Biochemist: The site on LpqH, a lipoprotein of Mycobacterium tuberculosis, mixes greasy valine, methionine and proline side chains with small polar residues and glycines. How does a nanobody grip such a surface while satisfying the polar groups it covers?

The target is MDSGPKVVIDGKDQNVTGSVVCTTAAGNVNIAIGGAATGIAAVLTDGNPPEVKSVGLGNVNGVTLGYTSGTGQGNASATKDGSHYKITGTATGVDMANPMSPVNKSFEIEVTCSTKLAAALEHHHHHH

The starting nanobody is QVQLQESGGGLVQPGGSLRLSCIASGRASSLLPAGWFRQVPGKERTFVSGINLNSGTTYYVNSVKGRFTISRDRAKNTVYLQMNSLKPEDTAVYYCAAFSDFEFAFYWGQGTQVTVSS

Structure prediction before any mutation:
């Protein structure tokens, strides 16, 4: 039971508030965190362990940050315990105030999905 | 995936002008910042100019301000660098670069040679 999401970037808690919306479609779990104001989201495979397809961290101090698998830039991994997810890695971005300068920042996301997503996930290989 | 292709380089005399083009293909509609870097042999690529493709805000290294102008044509997925009042120290391979905010990754072109010489 987790009453709110945890989002940490370069060791700094982003103090994200608001809802977590998780949906399952086409073999993926899509996680949106903190409503429209944050721009924070993740796409994971629905397997065990989950594989991270993408993470968006929104705009952090003028820098748009995220990760996408297969680009060779950044990294991410995830663990799942029931409806609880932990996602960690290194996100890539660009500093719009210092243009075209690559930015790399560590991140950690911890989030709990709703029980209706837990029912949809029952078919995914006996999670423990 | 995004591919970037530069064109418009060449040989020009000091004081002359060239217009570079960078055409993006693939998932190019997700590109946000785009820009130009340049490299002389044996040295690292250095920033020349950039543009935020949503806001239109432009950026320049001090040595090219007032001489170079970056612009975009979003319908053609193309970024331009108009280079005026060229100097021998502008001689380099010019690379287009862009960041995809969908893939969170930088992409680079193959480069186009600019040579400023009498």
């Amino acid at each position: 039971m987790d009453s709110g999401p945890k989002v940490v970037i370069d060791g700094k808690d982003q103090n994200v508030t608001g809802s977590v919306v998780c949906t399952t479609a086409a073999g993926n779990v899509n996680i949106a965190i903190g409503g429209a104001a944050t721009g924070i989201a993740a796409v994971l495979t629905d397997g065990n362990p989950p594989e991270v397809k993408s993470v968006g961290l929104g705009n952090v101090n003028g820098v748009t940050l995220g990760y996408t698998s297969g680009t060779g830039q950044g990294n991410a991994s995830a663990t799942k315990d029931g409806s609880h997810y932990k996602i960690t890695g290194t996100a890539t971005g660009v500093d719009m105030a210092n243009p075209m300068s690559p930015v790399n920042k560590s991140f950690e996301i911890e989030v709990t999905c709703s029980t209706k997503l837990a029912a949809a996930l029952e078919h995914h290989h006996h999670h423990h | 995936q995004v591919q970037l292709q530069e064109s418009g380089g060449g040989l020009v005399q000091p004081g002359g002008s060239l217009r570079l083009s960078c055409i993006a293909s693939g998932r190019a509609s997700s590109l946000l910042p785009a820009g130009w870097f340049r490299q002389v042999p044996g040295k690292e690529r250095t920033f020349v100019s950039g543009i935020n493709l949503n806001s239109g805000t432009t950026y320049y290294v001090n040595s090219v301000k007032g001489r170079f102008t970056i612009s975009r044509d979003r319908a053609k997925n193309t970024v331009y660098l108009q280079m005026n009042s060229l100097k021998p120290e502008d001689t380099a391979v010019y690379y287009c670069a862009a960041f995809s905010d969908f893939e969170f990754a930088f992409y680079w072109g193959q480069g186009t040679q600019v040579t400023v010489s009498s």

Structural biologist: All the structures and binding outcomes here are computed, not measured. Numbering runs sequentially along each chain, with no antibody scheme. Each step swaps nanobody residues in the baseline, the best design so far.

Biochemist: What about tyrosine 59 to leucine with phenylalanine 99 to leucine?

Structural biologist: Tyr59, in CDR2, hydrogen-bonds to the backbone of target Met96 and rests on target Pro99. Phe99, in CDR3, covers target Gly93 and Val94. The pair is predicted to be severely damaging, leaving no reliable pose. Leucine may not replace a flat ring, though either swap could be responsible.

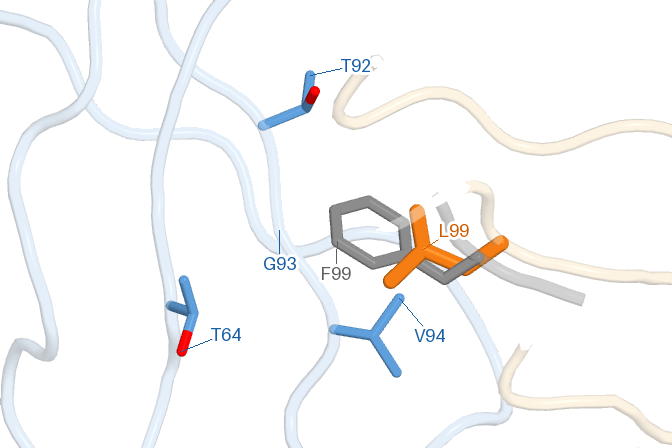
Phenylalanine 99 to leucine near target Gly93 and Val94, with the old side chain gray, the new one orange and target residues blue. Here and below, any dashes link polar atoms that lie close in one sampled model; a bond that most other predictions lack is treated as absent in the text.

Biochemist: And tyrosine 59 to phenylalanine alone?

Structural biologist: That removes the hydroxyl from the ring facing target Met96 and Pro99. It is predicted to be tolerated, and the baseline stays. The Pro99 contact survives without the hydrogen bond, so that bond seems dispensable.

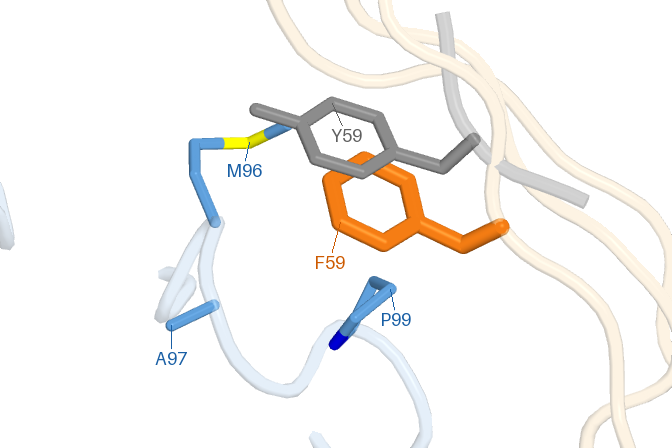
Tyrosine 59 to phenylalanine beside target Met96 and Pro99.

Biochemist: Phenylalanine 106 to serine?

Structural biologist: This CDR3 ring lies against target Val94, Met100 and Pro102, with a backbone hydrogen bond to target Gln73. Serine is predicted to be highly damaging, and no convincing complex emerges. It is probably too small and polar to cover that greasy patch.

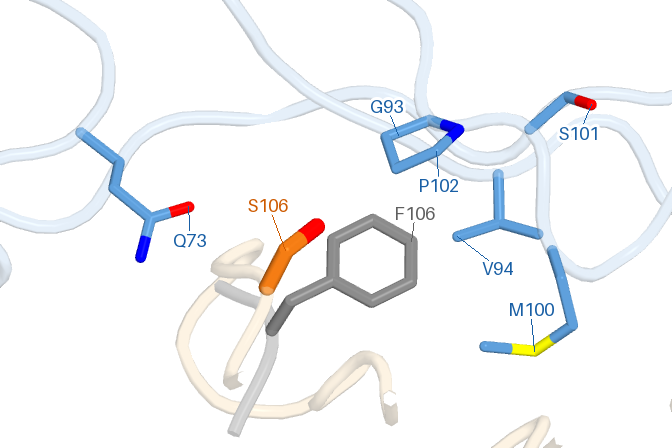
Phenylalanine 106 to serine near target Val94, Met100 and Pro102.

Biochemist: Take phenylalanine 99 to tyrosine, glutamate 103 to threonine and alanine 105 to lysine together.

Structural biologist: In CDR3, Phe99 covers target Gly93 and Val94, Glu103 makes a backbone hydrogen bond to target Thr68, and Ala105 touches target Thr71. The combination is predicted to be very damaging. With no trustworthy pose, I can't single out a cause.

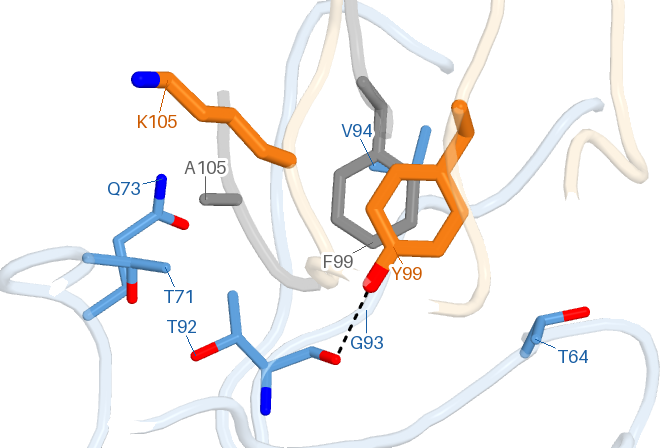
Phenylalanine 99 to tyrosine and alanine 105 to lysine, with target Thr71, Gly93 and Val94.

Biochemist: What does alanine 105 to arginine do?

Structural biologist: It replaces the methyl group touching target Thr71, and is predicted to be damaging. Arginine reaches both Thr71 and target Gln73, so the contacts don't explain the setback. Confining a long, charged chain may cost more than it gains.

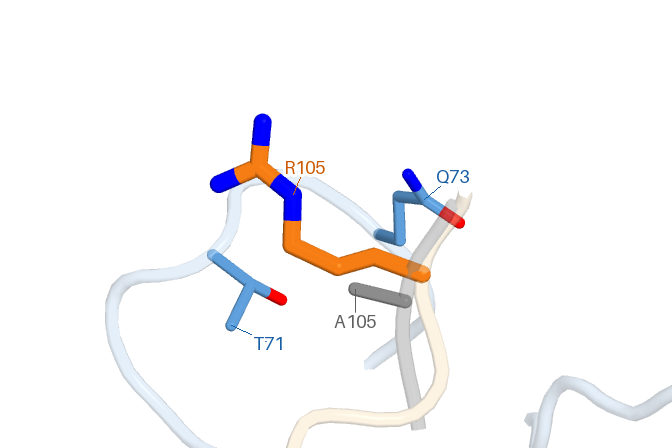
Alanine 105 to arginine beside target Thr71 and Gln73.

Biochemist: Proline 33 to glycine, phenylalanine 99 to isoleucine and glutamate 103 to valine?

Structural biologist: Pro33, in CDR1, meets target Val94 and Met100. Phe99 shares Val94, and Glu103 bonds to target Thr68. This step is predicted to be badly damaging, with no dependable pose. Thinning the cover over Val94 from two sides could be why.

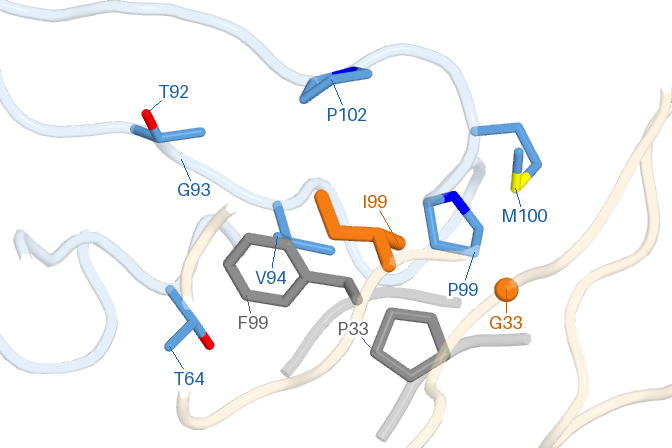
Phenylalanine 99 to isoleucine and proline 33 to glycine, near target Gly93, Val94 and Met100.

Biochemist: And phenylalanine 99 to arginine by itself?

Structural biologist: The ring over target Gly93 and Val94 gives way to a charged chain. That alone is predicted to be severely damaging, and the nanobody finds no clear placement. A charge presumably sits poorly on this nonpolar stretch of strand.

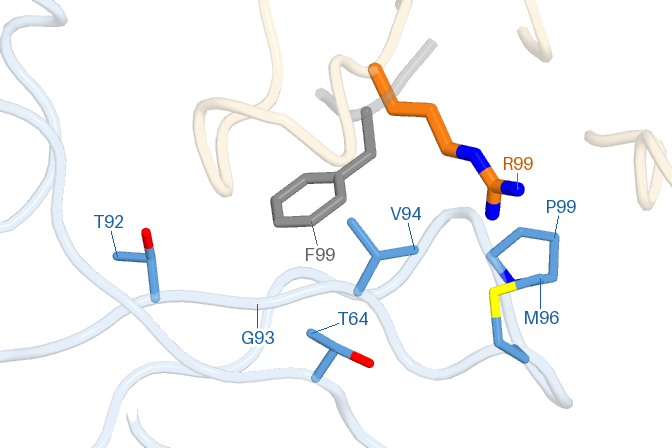
Phenylalanine 99 to arginine near target Gly93 and Val94.

Biochemist: Consider proline 33 to serine, glycine 35 to aspartate and phenylalanine 106 to glycine.

Structural biologist: Pro33 and Phe106 both lean on target Val94 and Met100, and Gly35, in CDR1, grazes Met100. Together the swaps are predicted to be highly damaging, giving no credible pose. Losing the ring may suffice, as the serine at 106 suggests.

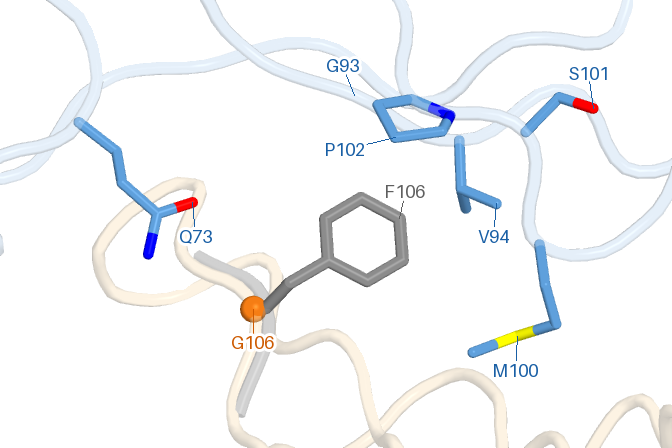
Phenylalanine 106 to glycine, overlaid on the earlier design's pose, near target Val94, Met100 and Pro102.

Biochemist: Alanine 34 to isoleucine, asparagine 52 to threonine and phenylalanine 104 to glycine?

Structural biologist: Ala34, in CDR1, and Asn52, in CDR2, only brush target Met100 and Met96, respectively. Phe104, in CDR3, spreads over target Gly56, Leu65, Gly66 and Tyr67. The set is predicted to be very damaging, and the pose is uncertain. Target glycines leave a flat floor suited to a ring, so I suspect position 104, though it isn't isolated.

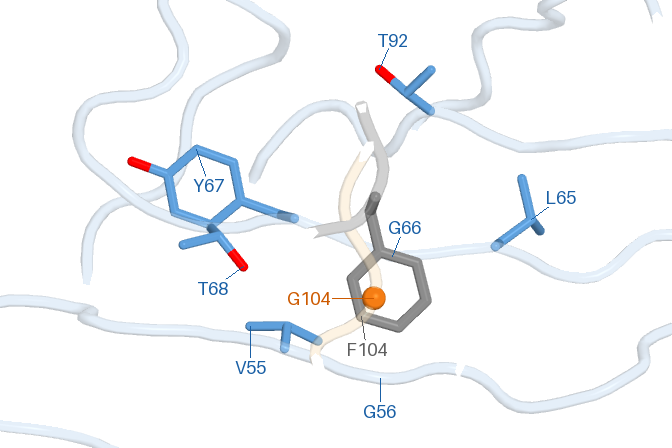
Phenylalanine 104 to glycine over target Gly56, Leu65, Gly66 and Tyr67.

Biochemist: How about tyrosine 59 to tryptophan, glutamate 103 to histidine and phenylalanine 104 to serine?

Structural biologist: The old residues contact target Met96 and Pro99, Thr68, and the floor around Gly66, respectively. These swaps are predicted to be damaging. No firm pose appears, perhaps again because the floor loses its ring.

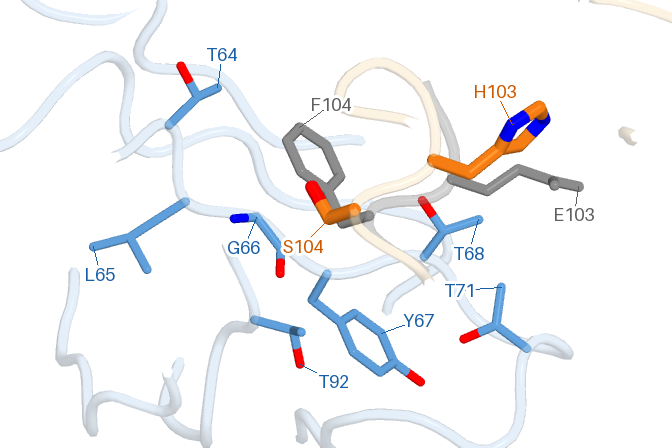
Phenylalanine 104 to serine and glutamate 103 to histidine, near target Gly66, Tyr67 and Thr68.

Biochemist: Phenylalanine 106 to tryptophan?

Structural biologist: This is the ring on target Val94, Met100 and Pro102. Enlarging it is predicted to be advantageous, and Trp106 enters the baseline. It keeps those contacts and the bond to target Gln73, and adds a hydrogen bond to the backbone of target Gly93. The indole probably suits the spot by combining a greasy face with an NH donor.

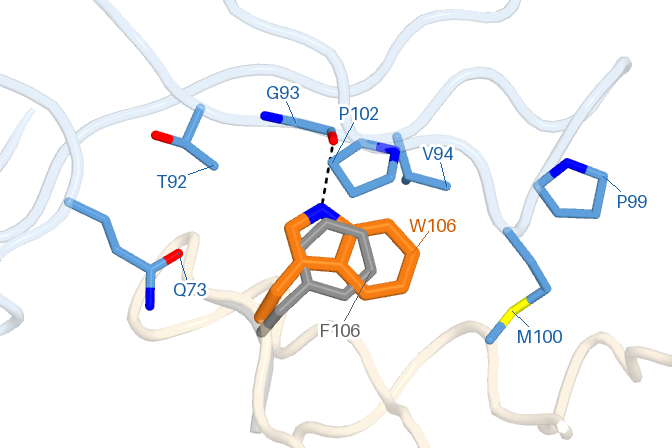
Phenylalanine 106 to tryptophan among target Gly93, Val94, Met100 and Pro102.

Biochemist: Asparagine 52 to aspartate with glutamate 103 to aspartate?

Structural biologist: Asn52 skims target Met96, while Glu103 has its backbone bond to target Thr68. The two are predicted to be advantageous, and both carry forward. Asp52 now presses against Met96, and Asp103 keeps the bond while nestling against Thr68 and target Thr71. A closer fit may explain the gain, but I can't divide the credit.

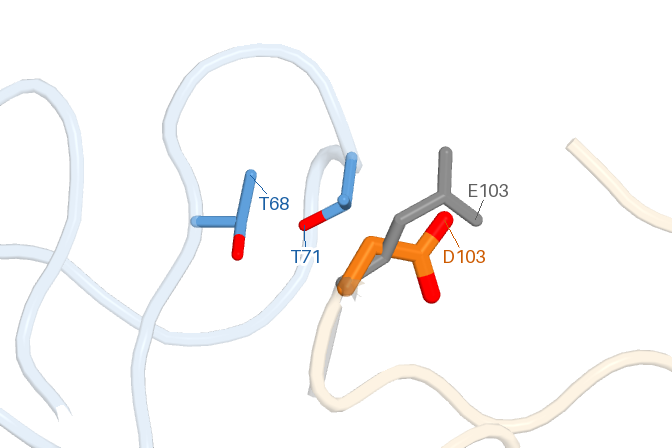
Glutamate 103 to aspartate beside target Thr68 and Thr71.

Biochemist: Phenylalanine 104 to asparagine with tryptophan 106 to valine?

Structural biologist: Phe104 covers the target's Gly66 floor, now including Thr64, and Trp106 holds the Val94 patch and bonds to Gly93. Replacing both is predicted to be severely damaging. No reliable pose remains, plausibly because two broad contact surfaces disappear at once.

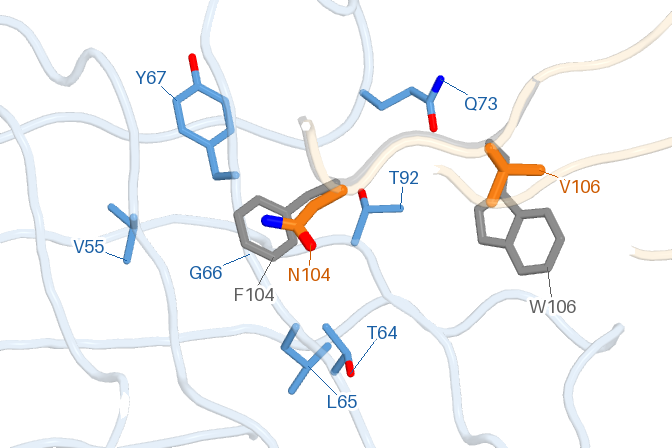
Phenylalanine 104 to asparagine and tryptophan 106 to valine, overlaid on the earlier design's pose, near target Gly66, Tyr67 and Gln73.

Biochemist: Proline 33 to valine and aspartate 103 to threonine?

Structural biologist: Pro33 by now touches target Val94, Met96, Pro99 and Met100, and Asp103 lies against target Thr68 and Thr71. This pairing is predicted to be damaging. Val33 misses Met100, and Thr103 keeps only the backbone bond to Thr68. Either loss might matter, or both side chains may branch too near the backbone to fit.

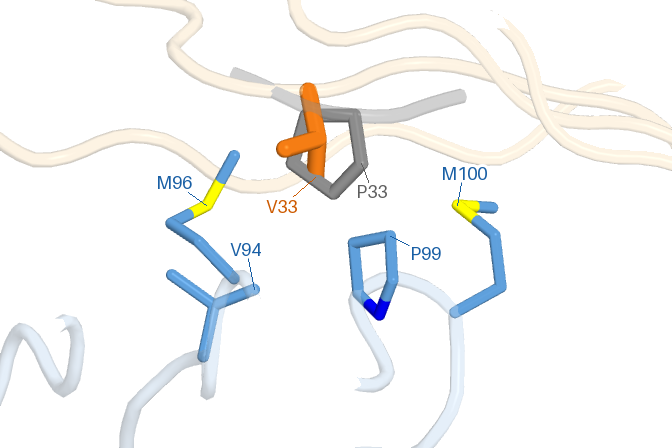
Proline 33 to valine near target Val94, Met96, Pro99 and Met100.

Biochemist: What happens with proline 33 to alanine, phenylalanine 102 to histidine and phenylalanine 104 to tyrosine?

Structural biologist: Pro33 has those same contacts, Phe102 in CDR3 hardly reaches target Thr68, and Phe104 covers the Gly66 floor. The trio is predicted to be advantageous and joins the baseline. Ala33 retains target Met96 and Met100, His102 gains a backbone hydrogen bond to Thr68, and Tyr104 covers the floor apart from target Thr64. However, framework Phe37 leaves Met100, and Asp103 loses its packing on Thr68 and Thr71. The new bond may help, but the contacts don't settle it.

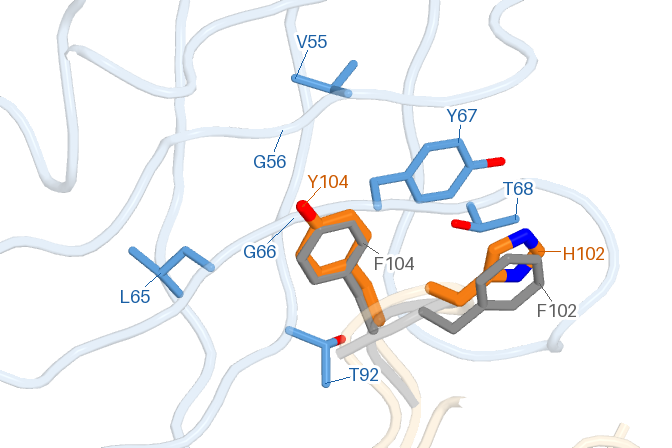
Phenylalanine 104 to tyrosine and phenylalanine 102 to histidine, near target Gly66, Tyr67 and Thr68.

Biochemist: And tyrosine 104 to phenylalanine on its own?

Structural biologist: Tyr104 lies on target Gly56, Leu65, Gly66 and Tyr67. Removing its hydroxyl is predicted to be tolerated, with the same contacts, and the baseline keeps tyrosine. The previous gain therefore probably comes from Ala33, His102 or both.

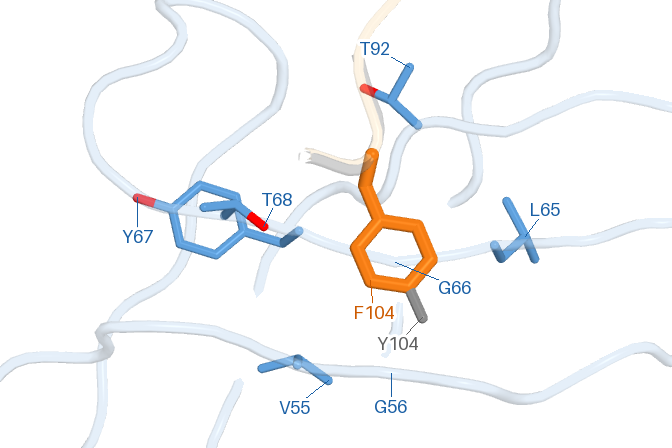
Tyrosine 104 to phenylalanine over target Gly56, Leu65, Gly66 and Tyr67.

Biochemist: Glycine 50 to tyrosine with tyrosine 104 to glutamate?

Structural biologist: Gly50, in CDR2, just grazes target Met100, and Tyr104 occupies the Gly66 floor. The result is predicted to be highly damaging, without a believable pose. Tyrosine could crowd Met100, or glutamate could bury a charge where a ring fits.

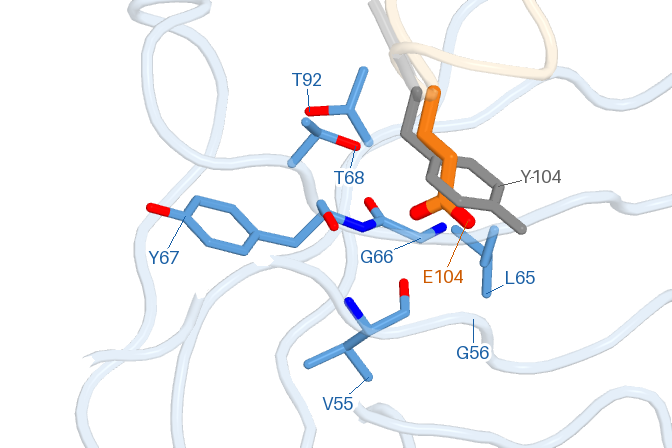
Tyrosine 104 to glutamate, overlaid on the earlier design's pose, near target Leu65, Gly66 and Tyr67.

Biochemist: Aspartate 103 to asparagine?

Structural biologist: Asp103 makes a backbone hydrogen bond to target Thr68. The amide is predicted to be tolerated, so aspartate stays. Asn103 keeps the bond and packs against Thr68 and target Thr71, while His102 loses its bond to Thr68. These effects may cancel, and the charge appears unnecessary.

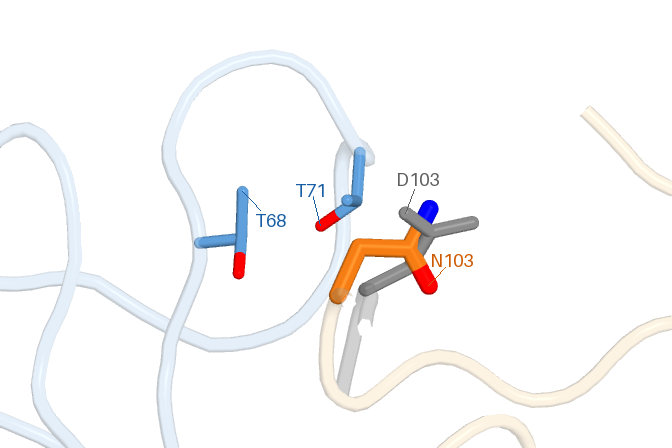
Aspartate 103 to asparagine beside target Thr68 and Thr71.

Biochemist: Which design comes out best?

Structural biologist: The baseline carrying Ala33, Asp52, His102, Asp103, Tyr104 and Trp106. It has a confidently modelled interface and is predicted to be far better than the start.

Its sequence is QVQLQESGGGLVQPGGSLRLSCIASGRASSLLAAGWFRQVPGKERTFVSGIDLNSGTTYYVNSVKGRFTISRDRAKNTVYLQMNSLKPEDTAVYYCAAFSDHDYAWYWGQGTQVTVSS

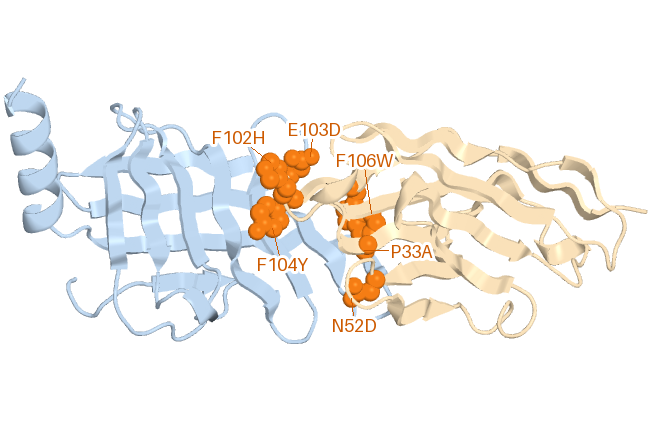
The whole final complex, with the target pale blue, the nanobody pale orange and side chains that differ from the start as orange spheres.

Biochemist: So what does this target want from a binder?

Structural biologist: The predictions favor three aromatic rings in CDR3: phenylalanine at 99 over target Gly93 and Val94, phenylalanine or tyrosine at 104 on the Gly66 floor, and tryptophan at 106, covering target Val94, Met100 and Pro102 while bonding to Gly93. Between them, they favor backbone hydrogen bonds to target Thr68, with histidine at 102, aspartate or asparagine at 103, and a small alanine at 105. Around the target's Met96, Pro99 and Met100, the best design uses Ala33, Asp52, framework Phe47 and a ring at 59 that needs no hydroxyl.

They disfavor arginine at 99 or 105, serine at 106 and, more generally, trading those three rings for small, aliphatic or charged residues, though much of that evidence comes from combined swaps.